Scientist: How does a nanobody grip a helical surface where leucines and phenylalanines lie among charged side chains? It has to cover the greasy parts without stranding a charge. Our target is an Hpt domain-containing protein from Celeribacter sp.

Target sequence: MINISSLKTLENEIGYEDFMEVATLFLSEMDEALEKLPQIKDAPAMGDTLHFLKGASLNLGLTEFSELCISGEHHAKLGQIDAIDSAKIAEVYTASRHCLTDYLSGIGNTD

Starting nanobody: QVQLQESGGGLVQAGGSLRLSCAASGNTDDLLLMGWYRQAPGKEREFVAAILWNGRGFYADSVKGRFTISRDNAKNTVYLQMNSLKPEDTAVYYCASIMLGYWGQGTQVTVSS

Structure prediction before any mutation:
Amino acid sequence: MINISSLKTLENEIGYEDFMEVATLFLSEMDEALEKLPQIKDAPAMGDTLHFLKGASLNLGLTEFSELCISGEHHAKLGQIDAIDSAKIAEVYTASRHCLTDYLSGIGNTD
Amino acid sequence: QVQLQESGGGLVQAGGSLRLSCAASGNTDDLLLMGWYRQAPGKEREFVAAILWNGRGFYADSVKGRFTISRDNAKNTVYLQMNSLKPEDTAVYYCASIMLGYWGQGTQVTVSS
Repeated sequence: MINISSLKTLENEIGYEDFMEVATLFLSEMDEALEKLPQIKDAPAMGDTLHFLKGASLNLGLTEFSELCISGEHHAKLGQIDAIDSAKIAEVYTASRHCLTDYLSGIGNTD
Repeated sequence: QVQLQESGGGLVQAGGSLRLSCAASGNTDDLLLMGWYRQAPGKEREFVAAILWNGRGFYADSVKGRFTISRDNAKNTVYLQMNSLKPEDTAVYYCASIMLGYWGQGTQVTVSS
């Protein structure tokens, strides 16, 4: 679901406060992209959105979600909007987001 | 894979300026969080600055107000503008994809008094 080791490495390098700002920013931007995803009908726009989601998810260690974004981006590059399961993407994002926010809540209490 | 190549280092007098560049090539699509680190002789590598895809920058306290990180996503290039340089800024500067583990080979910056 998520790669905790990668997240700890980033926190150690840039410090807790900057790490939380980065993580919060990534989450905010991904939330906005997920809200818009069902409404995108333009294949290049869909591709750009999934490309961002792929990159953000890889940087946060959201391995399962990133695989869906990779597949969706591939379909968008081929103009195959109807092959992209936006509902599944949102479902996996929600689960991945929950795992990440649980982790973030825990480091404030145990670190 | 991604390759990172630094340039722009050199010798400069204290108070001077340098601009470092980090050109990325290969599969660069996932380089959302890029950064600069430095390592002086006999010291551990330290964080200098980071930049997100949207231009939001983060800085070590030792360089705040003097260094500015920026990026040109169309050119896959990250820049470090270093102003008001001090002898303690002397180090090898490394460009990195912080979360993905890609590193450049480094560029030497030497600040003389």

Colleague: Structures and binding changes here are all computed, not measured. Numbering runs sequentially along each chain, with no antibody scheme.

Scientist: What would you expect from L52→A, in the binder's CDR2?

Colleague: Roughly unchanged binding is predicted, so the starting design remains our template, the best so far. Leucine rests on target F26, whereas alanine only grazes target L25. Binder L32 picks up target F52, which may compensate.

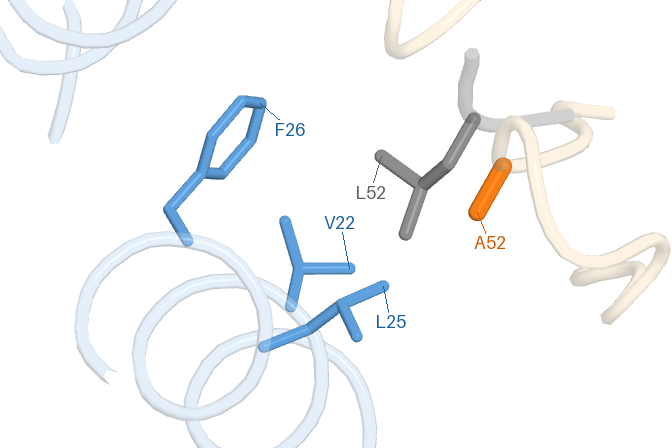
L52→A near target V22, L25 and F26, with the old side chain gray, the new one orange and target residues blue. The close-ups each come from a single predicted structure, whose polar contacts are dashed; the discussion ignores those that don't recur across predictions.

Scientist: Verdict on F58→K, also in CDR2?

Colleague: Detrimental, by prediction. The ring lies against target D18 and V22, and the lysine candidate has no reliable pose. A positive charge near aspartate sounds attractive, but probably cannot replace a broad nonpolar face.

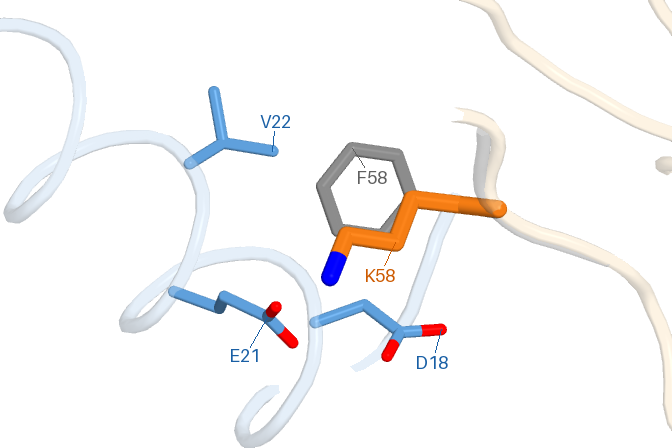
F58→K laid onto the earlier pose, with target D18, E21 and V22.

Scientist: Would L32→V, in CDR1, bind better or worse than the template?

Colleague: Worse, in the model. Leucine nestles against target F26, G55 and A56. The valine candidate cannot be placed confidently, but a shorter side chain may fail to reach that floor of small residues.

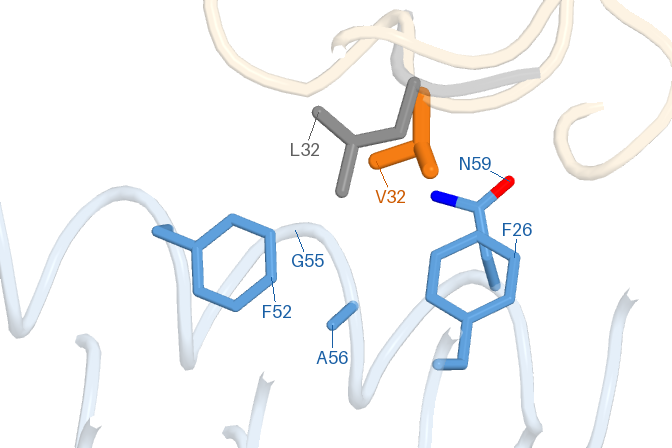
L32→V laid onto the earlier pose, with target F26, F52, G55, A56 and N59.

Scientist: Does W53→L/F58→G weaken or strengthen binding?

Colleague: It weakens predicted binding. This strips CDR2 of the tryptophan covering target F26 and E29 and the phenylalanine covering D18 and V22. No dependable pose emerges. Lost aromatic surface is a plausible cause, though I can't divide the blame.

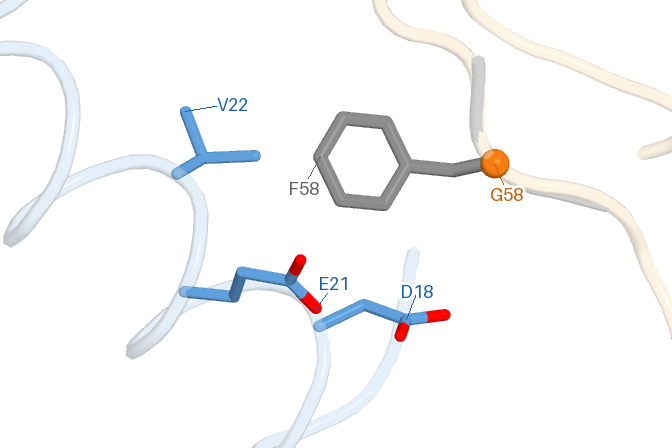
F58→G laid onto the earlier pose, with target D18, E21 and V22.

Scientist: What do you expect from L32→I/L33→A in CDR1?

Colleague: Likely weaker binding, says the model, with the pose uncertain. Isoleucine branches closer to the backbone and may fit poorly against target F26, G55 and A56. Alanine shortens the side chain that meets target L10. Either could be responsible.

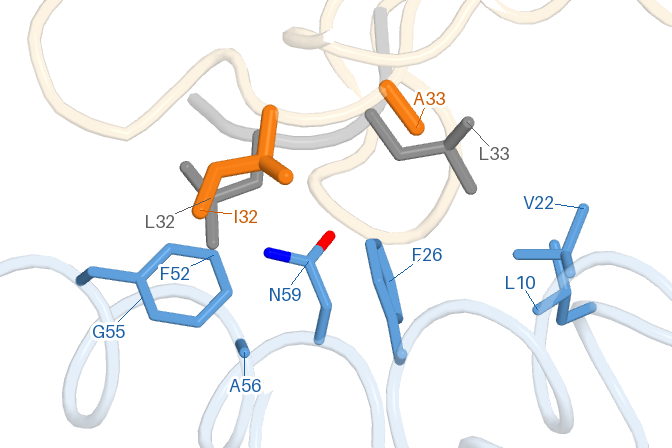
L32→I/L33→A with target L10, V22, F26, F52, G55, A56 and N59.

Scientist: Your verdict on D29→G/M99→L, in CDR1 and CDR3?

Colleague: Highly beneficial, as computed, and this becomes the template. Aspartate leans on target H51, which glycine hardly reaches. Leucine keeps methionine's contacts with target S6, L10 and N59, while binder L100 gains target L58 and N59. Perhaps leucine seats CDR3 better, or glycine relaxes CDR1; neither mutation appears alone.

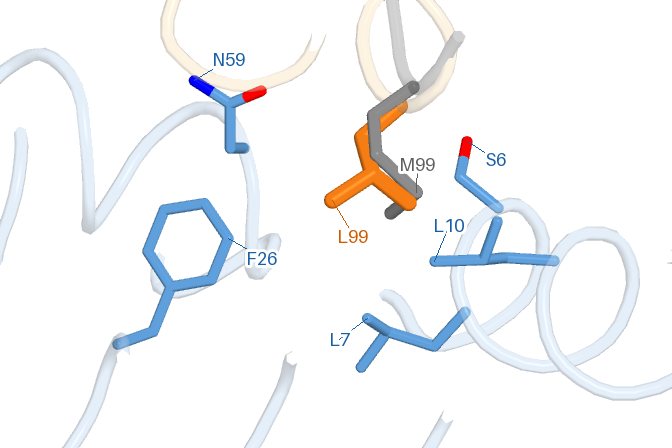
M99→L with target S6, L7, L10, F26 and N59.

Scientist: Would L32→S do better or worse than this template?

Colleague: Far worse, by prediction, and without a trustworthy pose. Leucine now touches target F52 as well as F26, G55 and A56. Small, polar serine would leave that patch poorly covered. Together with valine, it suggests that leucine's reach matters.

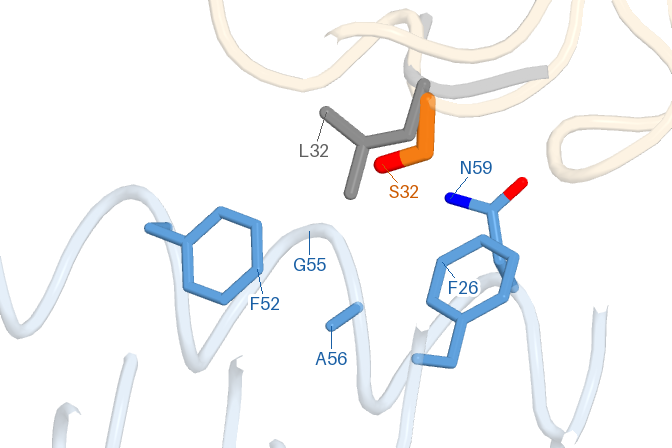
L32→S laid onto the earlier pose, with target F26, F52, G55, A56 and N59.

Scientist: Does N54→I, in CDR2, weaken or strengthen binding?

Colleague: It strengthens modelled binding and joins the template. Asparagine only brushes target L25, while isoleucine packs against it. The gain probably comes from giving that leucine a nonpolar partner.

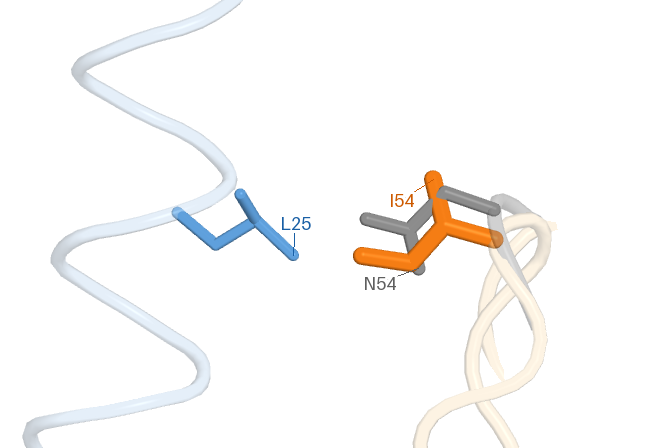
N54→I with target L25.

Scientist: What would you expect with L52→R?

Colleague: Much weaker predicted binding. In this template, binder L52 sits on target L25 and F26. The arginine candidate finds no convincing arrangement, plausibly because it brings a long, charged side chain into a greasy spot.

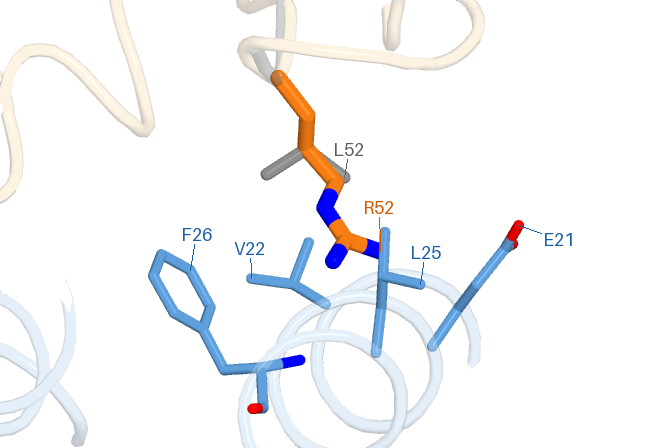
L52→R laid onto the earlier pose, with target E21, V22, L25 and F26.

Scientist: And the verdict on L52→I?

Colleague: Detrimental in the model. Isoleucine meets target V22 instead of L25 and F26. Binder W53 gains target L25 and a hydrogen bond to E29, but binder D30 loses its salt bridge to target K54 and its contact with G55, and binder F58 leaves target E21. The altered branching seems to shift the wider interface.

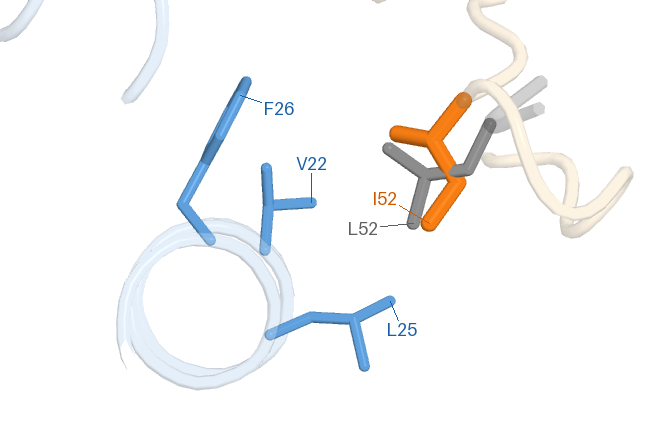
L52→I with target V22, L25 and F26.

Scientist: Would L52→F/F58→G bind better or worse?

Colleague: Far worse, the prediction says, with no settled pose. A ring might crowd leucine's place against target L25 and F26, while glycine removes the cover over target D18, E21 and V22. Their effects can't be separated.

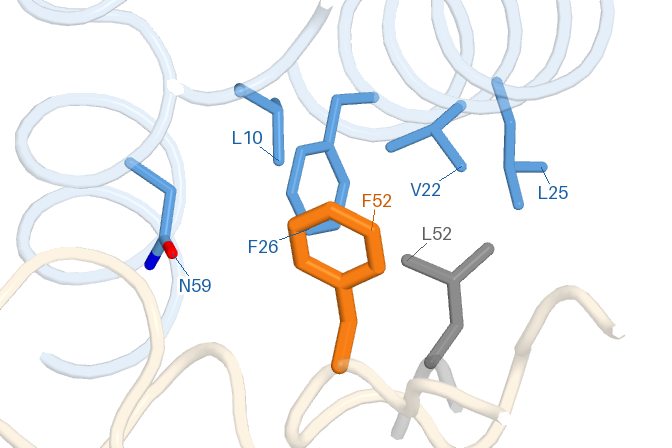
L52→F with target L10, V22, L25, F26 and N59.

Scientist: Does G29→Y/D30→I, in CDR1, weaken or strengthen binding?

Colleague: It is predicted to weaken it. Tyrosine lies against target H51, which glycine merely skims. Isoleucine retains aspartate's contact with target G55 and the backbone hydrogen bond to N59, but cannot form the salt bridge to K54. That loss may outweigh the added packing, though tyrosine could also contribute.

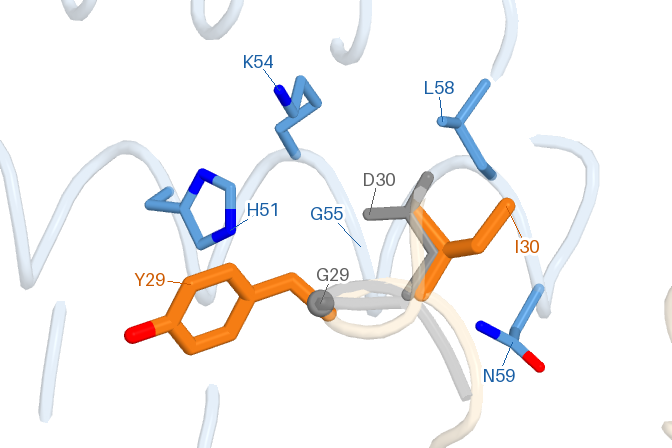
G29→Y/D30→I with target H51, K54, G55, L58 and N59.

Scientist: What should we expect from D30→E/L52→A?

Colleague: Much weaker binding, as modelled. Glutamate keeps the charge, yet touches target H51 instead of K54, G55 and N59. Alanine has no lasting contact, binder F58 loses target E21, and binder L99 loses target L7. Since L52→A is neutral in the starting design, I suspect glutamate's extra length, but the template has changed since then.

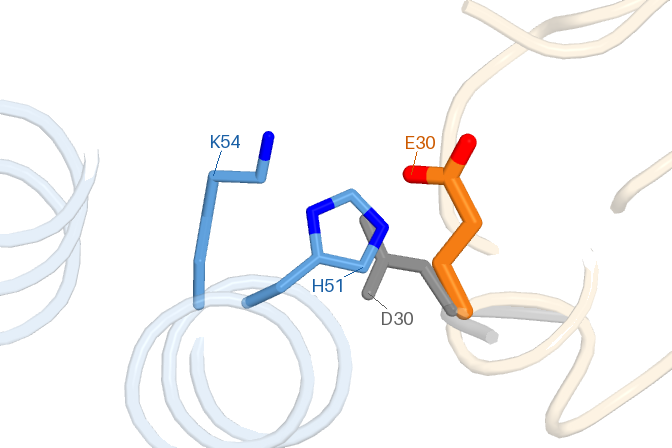
D30→E with target H51 and K54, the old binder laid onto the new pose.

Scientist: Verdict on F58→M?

Colleague: Strongly detrimental, by prediction. Methionine still reaches target D18 and V22 but misses E21, while binder W53 gains target L25. Such modest contact changes hardly explain the drop. Given the lysine result too, the flat, rigid ring may be what counts.

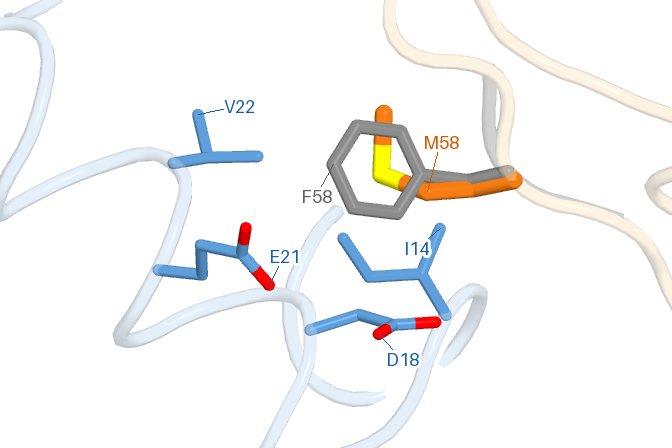
F58→M with target I14, D18, E21 and V22.

Scientist: Would G29→S/R56→H, in CDR1 and CDR2, bind better or worse?

Colleague: Neither; predicted binding is about the same, and the template stays. Serine adds packing and a hydrogen bond with target H51. Histidine trades arginine's salt bridge to target E21 for a hydrogen bond, and lies against E21 and L25. Binder L32 loses target F52. Gains and losses may cancel.

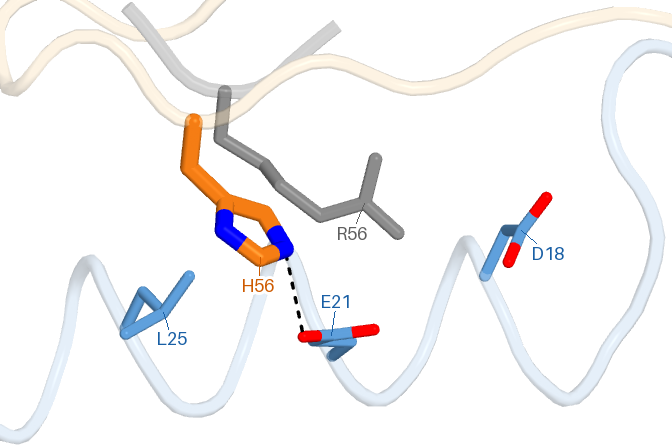
R56→H with target D18, E21 and L25.

Scientist: Does R56→L weaken or strengthen binding?

Colleague: Neither; it holds steady in the model and isn't carried forward. Leucine simply rests against target E21, with no salt bridge. That charge pair apparently adds little that packing cannot supply, perhaps because water competes for it.

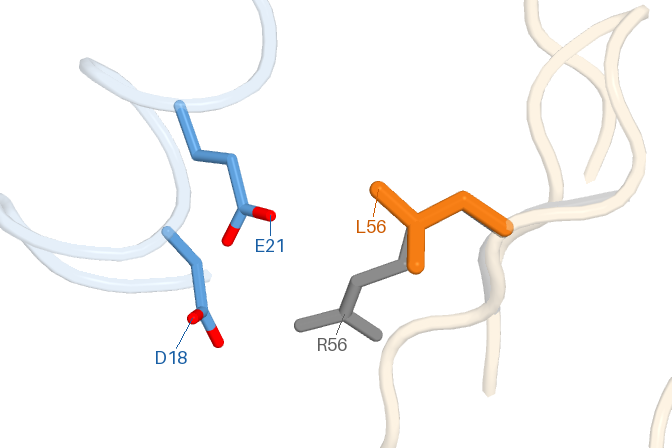
R56→L with target D18 and E21.

Scientist: Which design comes out best overall?

Colleague: The one carrying D29→G/N54→I/M99→L. It is predicted to bind far better than the start, with moderate confidence in its interface.

Final nanobody: QVQLQESGGGLVQAGGSLRLSCAASGNTGDLLLMGWYRQAPGKEREFVAAILWIGRGFYADSVKGRFTISRDNAKNTVYLQMNSLKPEDTAVYYCASILLGYWGQGTQVTVSS

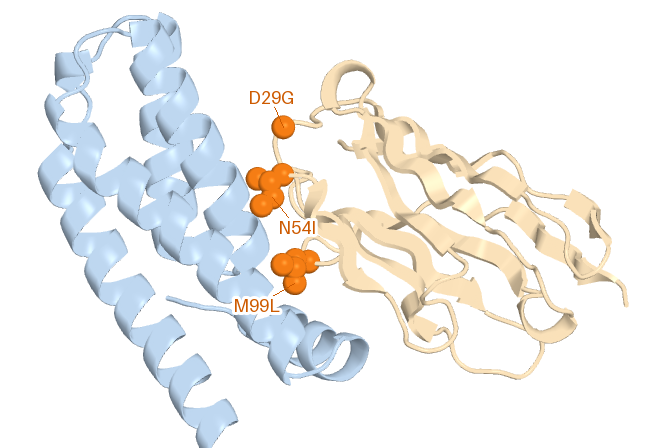
The whole final complex, with the target pale blue, the binder pale orange and side chains that differ from the start as orange spheres.

Scientist: So what does this target want from a binder?

Colleague: The predictions favor closely fitted nonpolar side chains. Keep binder L32 against target F26, F52, G55 and A56, and the ring of binder F58 over target D18, E21 and V22. Give target L25 a hydrophobic partner such as binder I54. Binder position 52 suits leucine, though alanine is tolerated in the starting design.

Binder G29 and L99 are favored as a pair, with L99 and L100 covering the target around L10, L58 and N59. Binder L33 and W53 contribute contacts but are never changed alone, and framework Y37 and F47, on target E13 and I14, go unvaried.

Among the charges, binder D30 looks worth keeping, since every posed candidate that loses its bridge to target K54 fares worse, albeit alongside other changes. Binder position 56 is more forgiving. The predictions argue against shortening binder L32, putting arginine or isoleucine at binder 52, or exchanging the ring at binder 58 for a flexible chain.